Student: The target is a FAS1-like dehydratase domain-containing protein from Bacillaceae: MIDKKWIGAKTDWIPITVTSKQIEQFCQTIDEKNPLYLDKHAAKKAGYEDILLPPTYPILFWQRLKIPWLIGDFTMIQSEQSFSYKQTLIANKRYHCQIDLKKLRTRGKQQFIVHRLSIVDKDKLAATSDTTMVLRYTEE

The starting nanobody, numbered sequentially like the target, is: QVQLQESGGGLVQAGGSLRLSCAVSGIPFWLSVFYWYRQAPGKQRELVAIIFPFGLARYADSAKGRFTISRDNTKNTVYLQMDNLKPEDTAVYYCNALLDGDHYWGQGTQVTVSS

Predicted complex (target, then binder):
């Protein structure tokens, strides 16, 4: 179980740059065809420096982060996400991301948890994603 | 080390249902993206459905409204519920996992839909 002392804890910031190829592969995965994600000329015509990340792409950033409190044997029995954008994310631009533990509540063998993924452009907040999850720990 | 094992395929009449299962071991299940692909004889492998961490799902046009992908984190298992099956759904169905840019494949399970 996660100790309540971890409430407010934060991962290290990690650099994230998403290549056009990674976005292309993701779009194939989700059958996304919007030219803003696939065609640099279309994105530039719309006023962006490069093709855009699809709004759900930051789900994959979780795989890149080391989350020291989210270890051990647990089962995620429920989850929900929300996204908030202050700027559109684009290909080949360096961002940094971090996850922080916002809320933790323990009820028996279950924990109700809110994590926030933050994505910044230098010192400016670009986006956040809140993930609410219910973890169940082994009965023994 | 990573293992994906499909099951639940078989022969079914048109209009019938099947549920495919993919048992997963050797990776962090809750962080992984899972796919179902299918390949009919003489055709290219095509995406059927995808499920992301935290439950977001997407479907190919051929599957929308008939197929449902799900994940059970208690059993480390991905499902494909296939309803209202048609002869054109006949194929080998493959489970796939994406973790850290690497794809891992199962061996596939045959689905045959008769008229």
């Amino acid at each position: 179980m996660i100790d309540k002392k971890w409430i407010g804890a934060k991962t290290d910031w990690i650099p994230i740059t998403v290549t056009s190829k990674q976005i292309e592969q993701f779009c194939q995965t989700i059958d996304e065809k919007n030219p803003l994600y696939l065609d640099k000329h279309a994105a530039k015509k719309a006023g962006y420096e490069d093709i855009l990340l699809p709004p759900t792409y930051p789900i994959l950033f979780w795989q890149r982060l080391k989350i020291p409190w989210l270890i051990g044997d647990f089962t995620m029995i429920q989850s929900e996400q929300s996204f908030s954008y202050k700027q559109t994310l684009i290909a080949n631009k360096r961002y940094h991301c971090q996850i922080d533990l916002k809320k933790l509540r323990t009820r028996g063998k279950q924990q109700f948890i809110v994590h926030r993924l933050s994505i910044v452009d230098k010192d400016k907040l670009a986006a956040t994603s809140d993930t609410t999850m219910v973890l169940r720990y082994t009965e023994e | 080390q990573v293992q994906l094992q499909e099951s639940g395929g078989g022969l079914v009449q048109a209009g019938g249902s099947l549920r495919l299962s993919c048992a997963v071991s050797g990776i962090p299940f809750w962080l992984s993206v899972f796919y179902w692909y299918r390949q009919a004889p003489g055709k290219q492998r095509e995406l059927v459905a995808i499920i992301f961490p935290f439950g977001l799902a997407r479907y190919a046009d051929s599957a929308k409204g008939r197929f449902t992908i799900s994940r059970d984190n208690t059993k480390n298992t991905v499902y494909l519920q296939m309803d209202n099956l048609k002869p054109e759904d006949t194929a080998v169905y493959y489970c796939n996992a994406l973790l850290d840019g690497d794809h891992y494949w199962g061996q596939g399970t045959q689905v045959t839909v008769s008229s």

Tutor: The structures and binding effects, however plausible, are all computed rather than measured.

Student: The binder's Phe54 nestles among target Trp62, Met76, Ser79, Gln81, Thr131 and Met133, and its Leu99 touches target Gln63. What happens with tyrosine in place of Phe54 and serine in place of Leu99?

Tutor: The variant is predicted to bind far worse, with no reliable pose. The site around Phe54 may lack room for a hydroxyl, though either edit could be responsible.

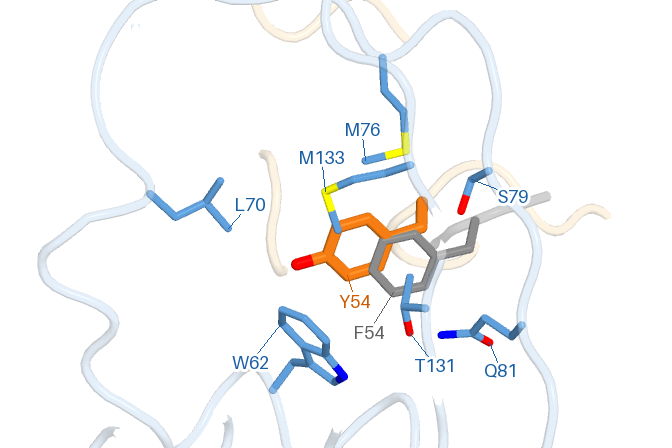
Tyrosine (new, orange) in place of Phe54 (old, gray), with target residues including Trp62, Met76 and Met133 in blue. Here and below, any dashes link polar atoms that lie close in one sampled model; the description keeps to bonds found in a majority of the models.

Student: What about phenylalanine in place of Arg58, which rests on target Ile30, and asparagine in place of His103, which has no lasting contact?

Tutor: That comes out ahead in the prediction and becomes the parent for further edits. Phe58 also meets Ile30, whose hydrocarbon side chain plausibly prefers an uncharged ring. Asn103 makes no lasting contact but could still contribute.

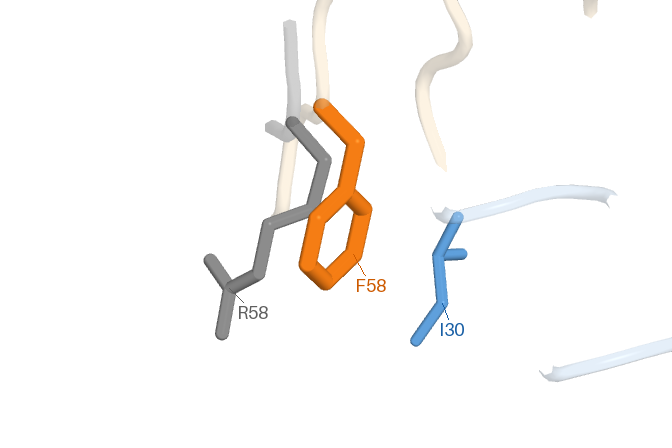
Phenylalanine in place of Arg58, beside target Ile30.

Student: And threonine in place of Pro53, which touches target Ile59, with asparagine in place of Phe54?

Tutor: This scores far below the parent and cannot be placed confidently. Polar side chains probably suit this largely nonpolar patch poorly.

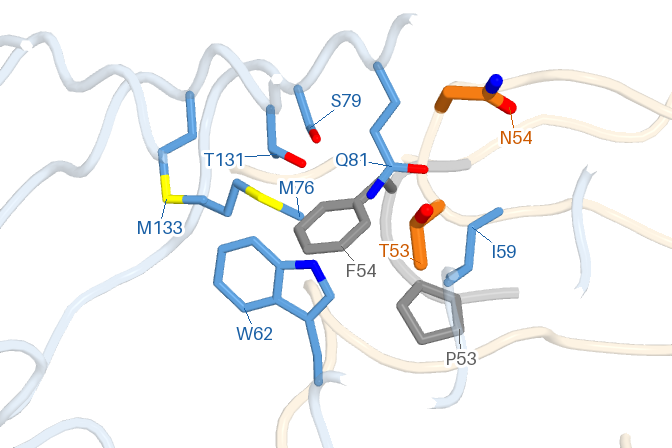
Asparagine in place of Phe54 and threonine in place of Pro53, near target Ile59 and Trp62.

Student: How about aspartate in place of Tyr35, which lies against target Thr29, with serine in place of Leu99?

Tutor: The pair is computed to be unfavorable. Neither new residue keeps a contact, and binder Asn73 stops resting on target Met76. Lost packing or the added charge may be the cost.

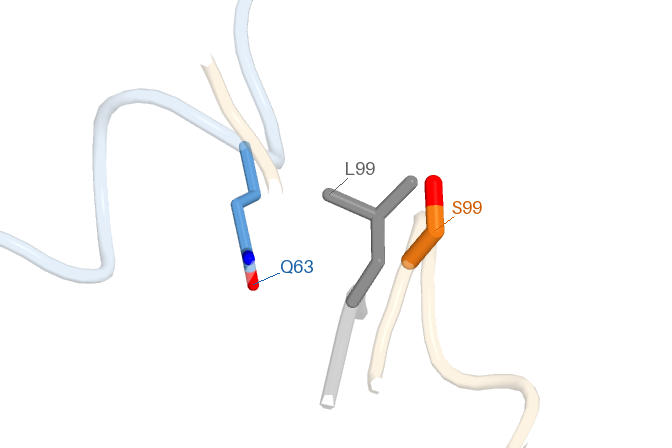
Serine in place of Leu99, with target Gln63.

Student: What of glycine in place of Phe54, with tyrosine in place of Phe58, the neighbor of target Ile30?

Tutor: Predicted binding is much worse, and no dependable pose emerges. Glycine has no side chain, so it presumably leaves the ring's pocket empty.

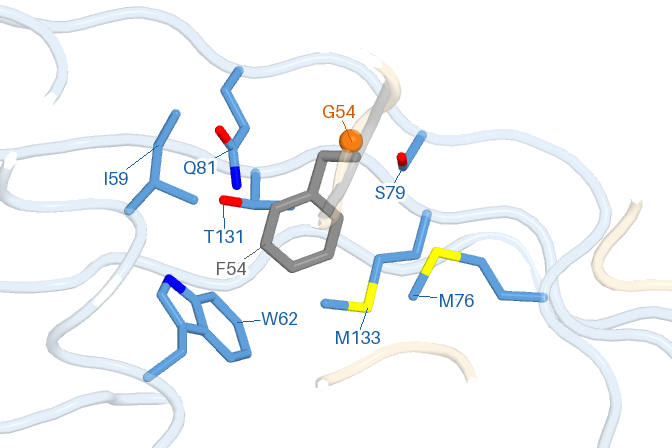
Glycine in place of Phe54, with target Trp62, Met76 and Met133.

Student: And serine in place of Tyr35, with arginine in place of Asp100, whose backbone hydrogen-bonds to target Gln63?

Tutor: This is computed to be favorable, and both edits join the parent. Arg100 keeps that bond, adds one to the backbone of Gln63 and lies against it. Binder Leu98 also regains a backbone bond to Gln63 seen in the starting design. Ser35 has no stable contact, so the closer grip on Gln63 is a likely explanation, though neither edit is tested alone.

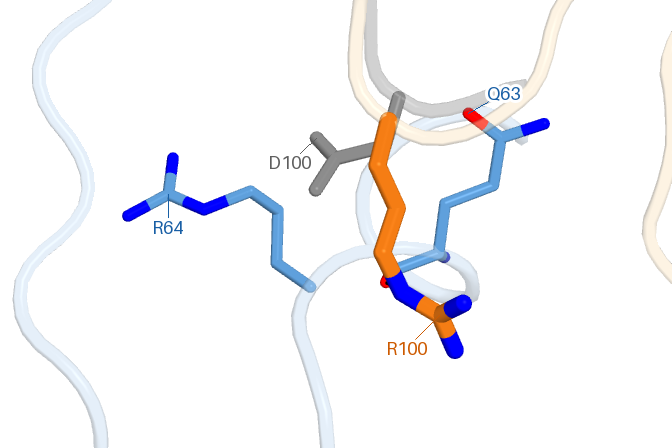
Arginine in place of Asp100, with target Gln63 and Arg64.

Student: How does histidine in place of Phe54 fare alongside tyrosine in place of Phe58?

Tutor: It comes out far behind in the prediction. His54 hydrogen-bonds to target Trp62 and, through its backbone, Ser79, but no longer packs against Gln81 or Met133. Tyr58 only grazes target Ile30, and binder Trp30 and Pro53 lose contacts. New hydrogen bonds, including one from binder Asp72 to target Thr75, apparently cannot repay the lost packing.

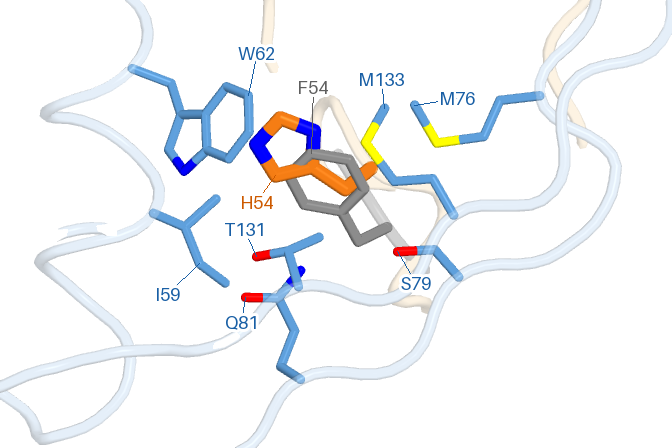
Histidine in place of Phe54, with target Trp62, Met76, Ser79 and Thr131.

Student: What about glycine in place of Pro53 and phenylalanine in place of Leu99, which touch target Ile59 and Gln63 respectively?

Tutor: Together they are predicted to be very harmful. Phe99 still meets Gln63, while Gly53 leaves Ile59 and just brushes target Met76. Trading rigid proline for flexible glycine may loosen the binder's CDR2 loop.

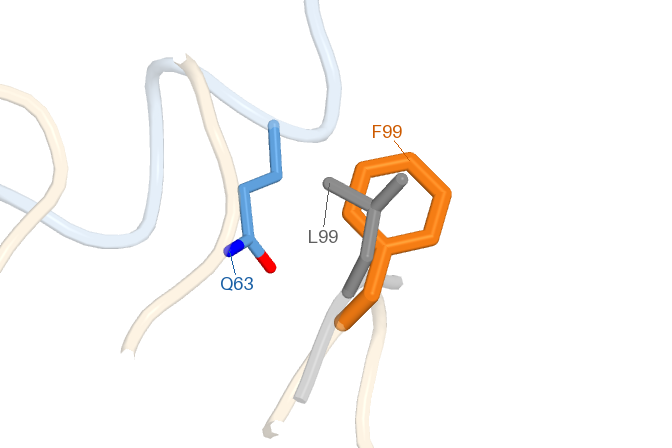
Phenylalanine in place of Leu99, beside target Gln63.

Student: And isoleucine in place of Pro53, with proline in place of Phe58?

Tutor: That variant scores far below the parent. Ile53 reaches target Ile59 and Trp62, and Pro58 still touches target Ile30, but binder Phe54 loses target Ser79. Moving proline from one position to another may distort the backbone.

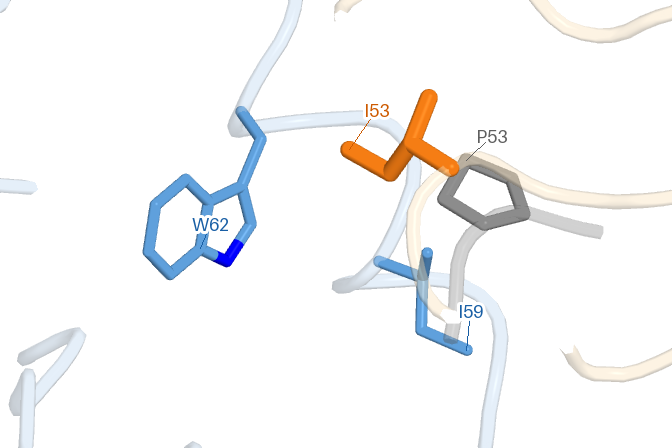
Isoleucine in place of Pro53, with target Ile59 and Trp62.

Student: Binder Leu56 sits against target Thr56 and Ile59. What follows from valine in place of Leu56 and leucine in place of Phe54?

Tutor: The result is computed to be strongly unfavorable, with an uncertain pose. Both residues remain hydrophobic, which suggests that size and shape matter too.

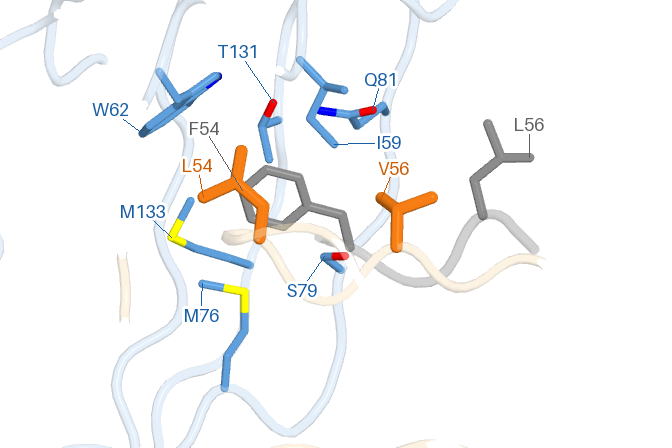
Leucine in place of Phe54 and valine in place of Leu56, near target Ile59, Trp62 and Gln81.

Student: Binder Leu31 touches target Trp62 and Gln63, bonding to the latter through its backbone. How about threonine in place of Leu31 and alanine in place of Phe54?

Tutor: They are predicted to bind far worse and give no trustworthy pose. Both edits shrink nonpolar side chains, probably leaving too little to bury.

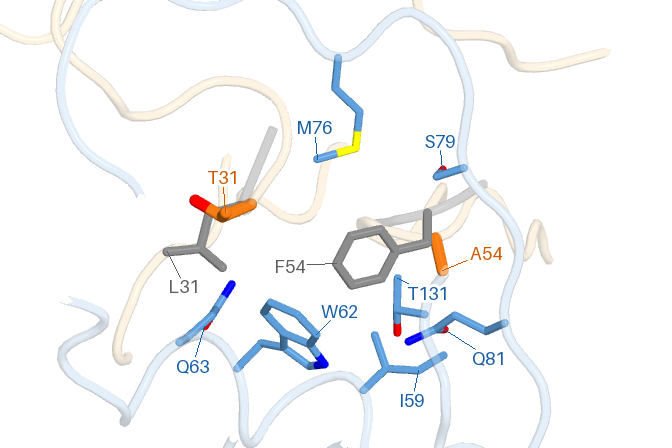
Alanine in place of Phe54 and threonine in place of Leu31, overlaid on the parent's pose near target Trp62 and Gln63.

Student: And isoleucine in place of Ser32, which skims target Gln63, with proline in place of Arg100, which bonds to it?

Tutor: This falls far behind in the prediction. Ile32 remains marginal, Pro100 touches Gln63 without hydrogen bonds, and binder Leu99 loses its contact there. Proline lacks both a backbone NH and arginine's donors, which may explain the loss.

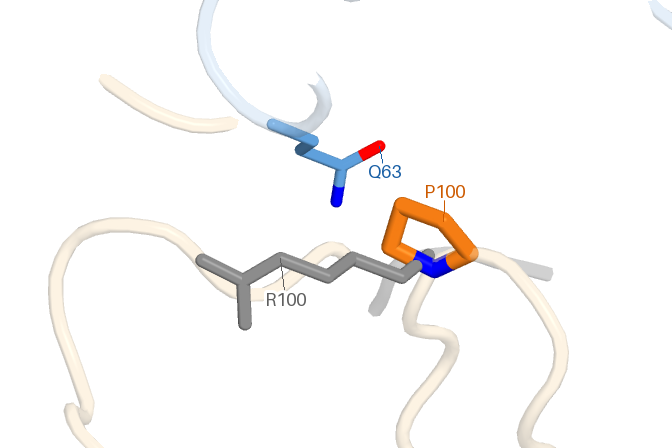
Proline in place of Arg100, beside target Gln63.

Student: What of lysine in place of Ile50, which contacts target Thr29, and tryptophan in place of Phe58?

Tutor: The pair is predicted to be very harmful. Lys50 still meets Thr29, while Trp58 touches target Thr29 and Ile30 and bonds to the former's backbone. Yet binder Trp30, Pro53 and Phe54 all lose contacts, so the added bulk or charge may displace the binder.

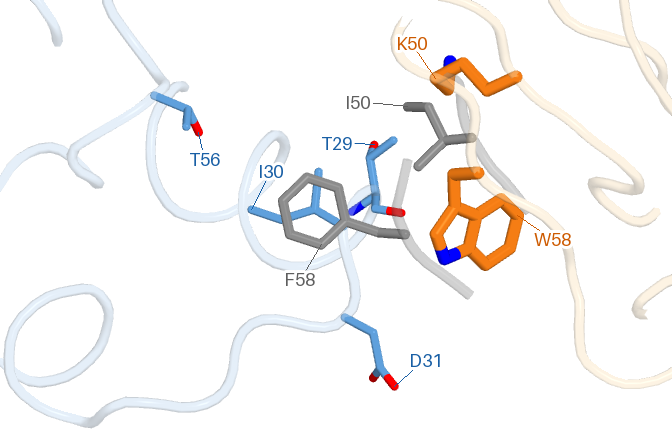
Tryptophan in place of Phe58 and lysine in place of Ile50, with target Thr29 and Ile30.

Student: How about serine in place of Pro53 with tyrosine in place of Phe54?

Tutor: It scores far below the parent, without a convincing pose. Tyr54 now fares badly with different partners, which strengthens the suspicion about its hydroxyl.

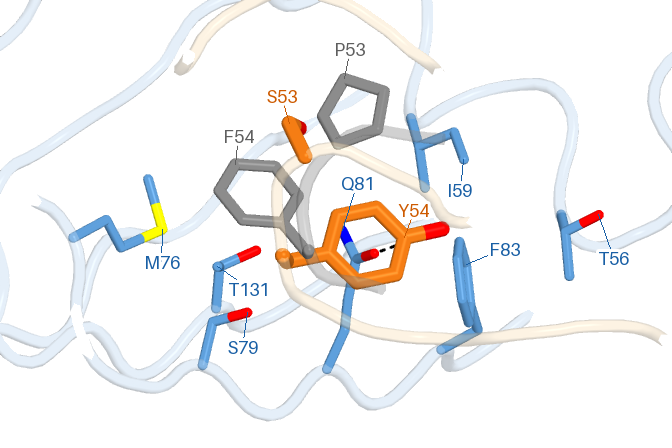
Tyrosine in place of Phe54 and serine in place of Pro53, near target Ile59, Met76 and Gln81.

Student: And arginine in place of Leu31, by target Trp62, with tyrosine in place of Leu56, by target Thr56?

Tutor: Binding is predicted to be much worse. Arg31 bonds to the backbones of target Trp62 and Leu65 but gives up leucine's packing. Tyr56 trades target Thr56 for Gln81, and binder Trp30 loses target Met76. Again, polar contacts seem a poor exchange for nonpolar fit.

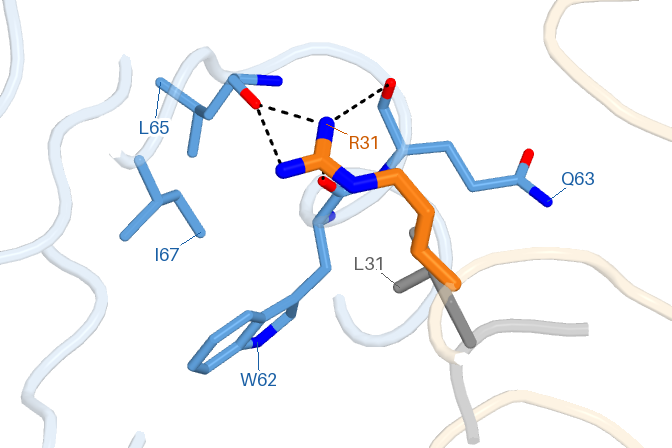
Arginine in place of Leu31, with target Trp62, Gln63 and Leu65.

Student: What about glycine in place of Leu31 and lysine in place of Arg100, both partners of target Gln63?

Tutor: That is computed to be highly unfavorable. Gly31 keeps only its backbone bond, and Lys100 touches Gln63 without bonding. Target Ile59 now meets binder Phe54 instead of Pro53. Positive charge alone apparently does not preserve arginine's bonds, though losing leucine may matter as much.

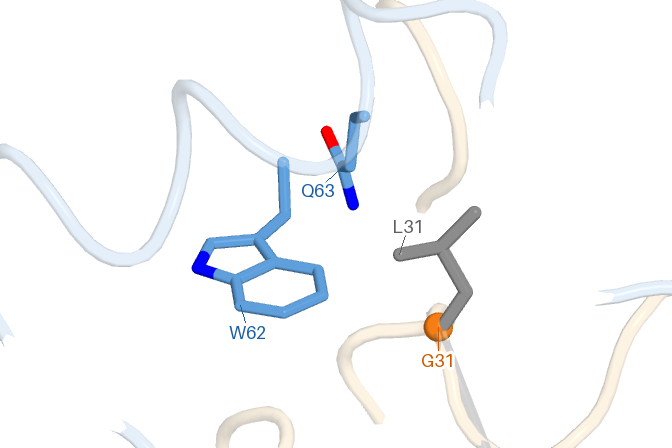
Glycine in place of Leu31, with target Trp62 and Gln63.

Student: And asparagine in place of Val33, which lightly brushes target Leu60 and Gln63, with lysine in place of Phe54?

Tutor: The variant comes out far behind in the prediction, its placement unresolved. Burying a charge beside the target's methionines and tryptophan would likely be costly.

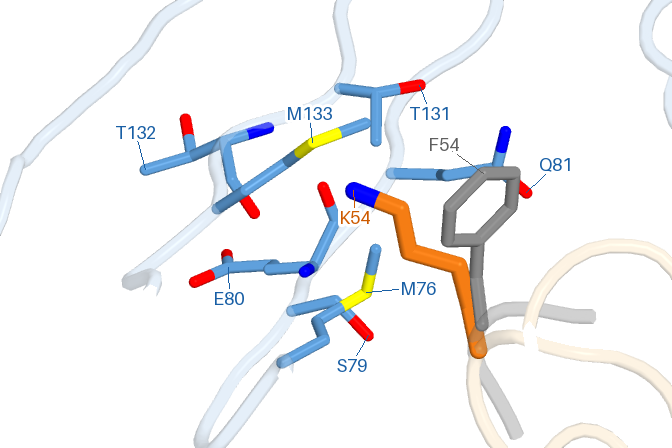
Lysine in place of Phe54, overlaid on the parent's pose near target Met76, Gln81 and Met133.

Student: What happens with histidine in place of Leu31 and tryptophan in place of Phe54, both neighbors of target Trp62?

Tutor: They are predicted to be very harmful, and the pose is unreliable. Tryptophan may be too large or histidine too polar, but there are no contacts to settle it.

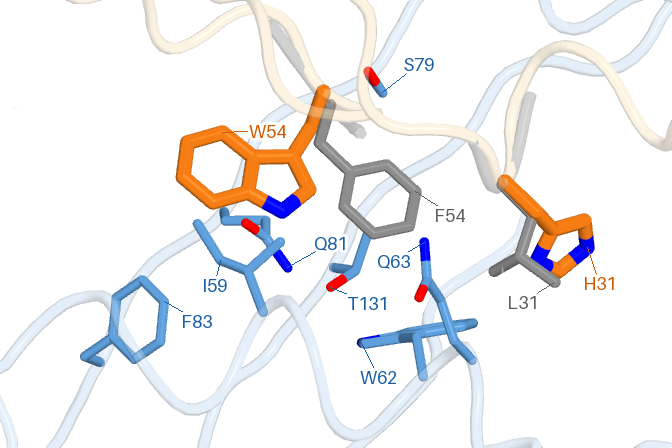
Tryptophan in place of Phe54 and histidine in place of Leu31, overlaid on the parent's pose near target Trp62, Gln63 and Gln81.

Student: Which design is best overall?

Tutor: The one carrying Ser35, Phe58, Arg100 and Asn103. It is predicted to bind far better than the start, with a confidently modelled interface: QVQLQESGGGLVQAGGSLRLSCAVSGIPFWLSVFSWYRQAPGKQRELVAIIFPFGLAFYADSAKGRFTISRDNTKNTVYLQMDNLKPEDTAVYYCNALLRGDNYWGQGTQVTVSS

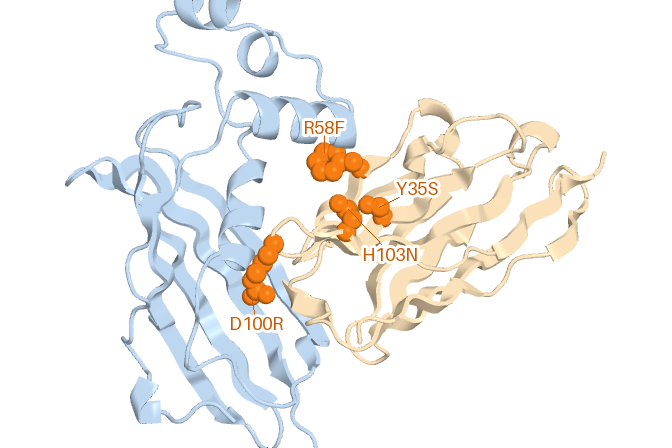
The final complex, with the target pale blue, the binder pale orange and the side chains that differ from the start as orange spheres.

Student: So what does this target want from a binder?

Tutor: The predictions favor a closely fitted, nonpolar CDR2: Phe54 in the pocket by target Trp62, Met76 and Met133, Pro53 and Leu56 against target Ile59, and Phe52 and Phe58 against target Ile30. In CDR1, hydrophobic Trp30 and Leu31 cover target Trp62. Hydrogen bonds are favored at target Gln63, from binder Arg100 and the backbones of binder Leu31 and Leu98. Binder position 35 can be small.

Because the edits come in pairs, individual effects remain inferences. Still, the predictions argue against replacing Phe54, Pro53, Leu31 or Leu56, giving up Arg100's hydrogen bonds, or gaining polar contacts at the expense of nonpolar packing.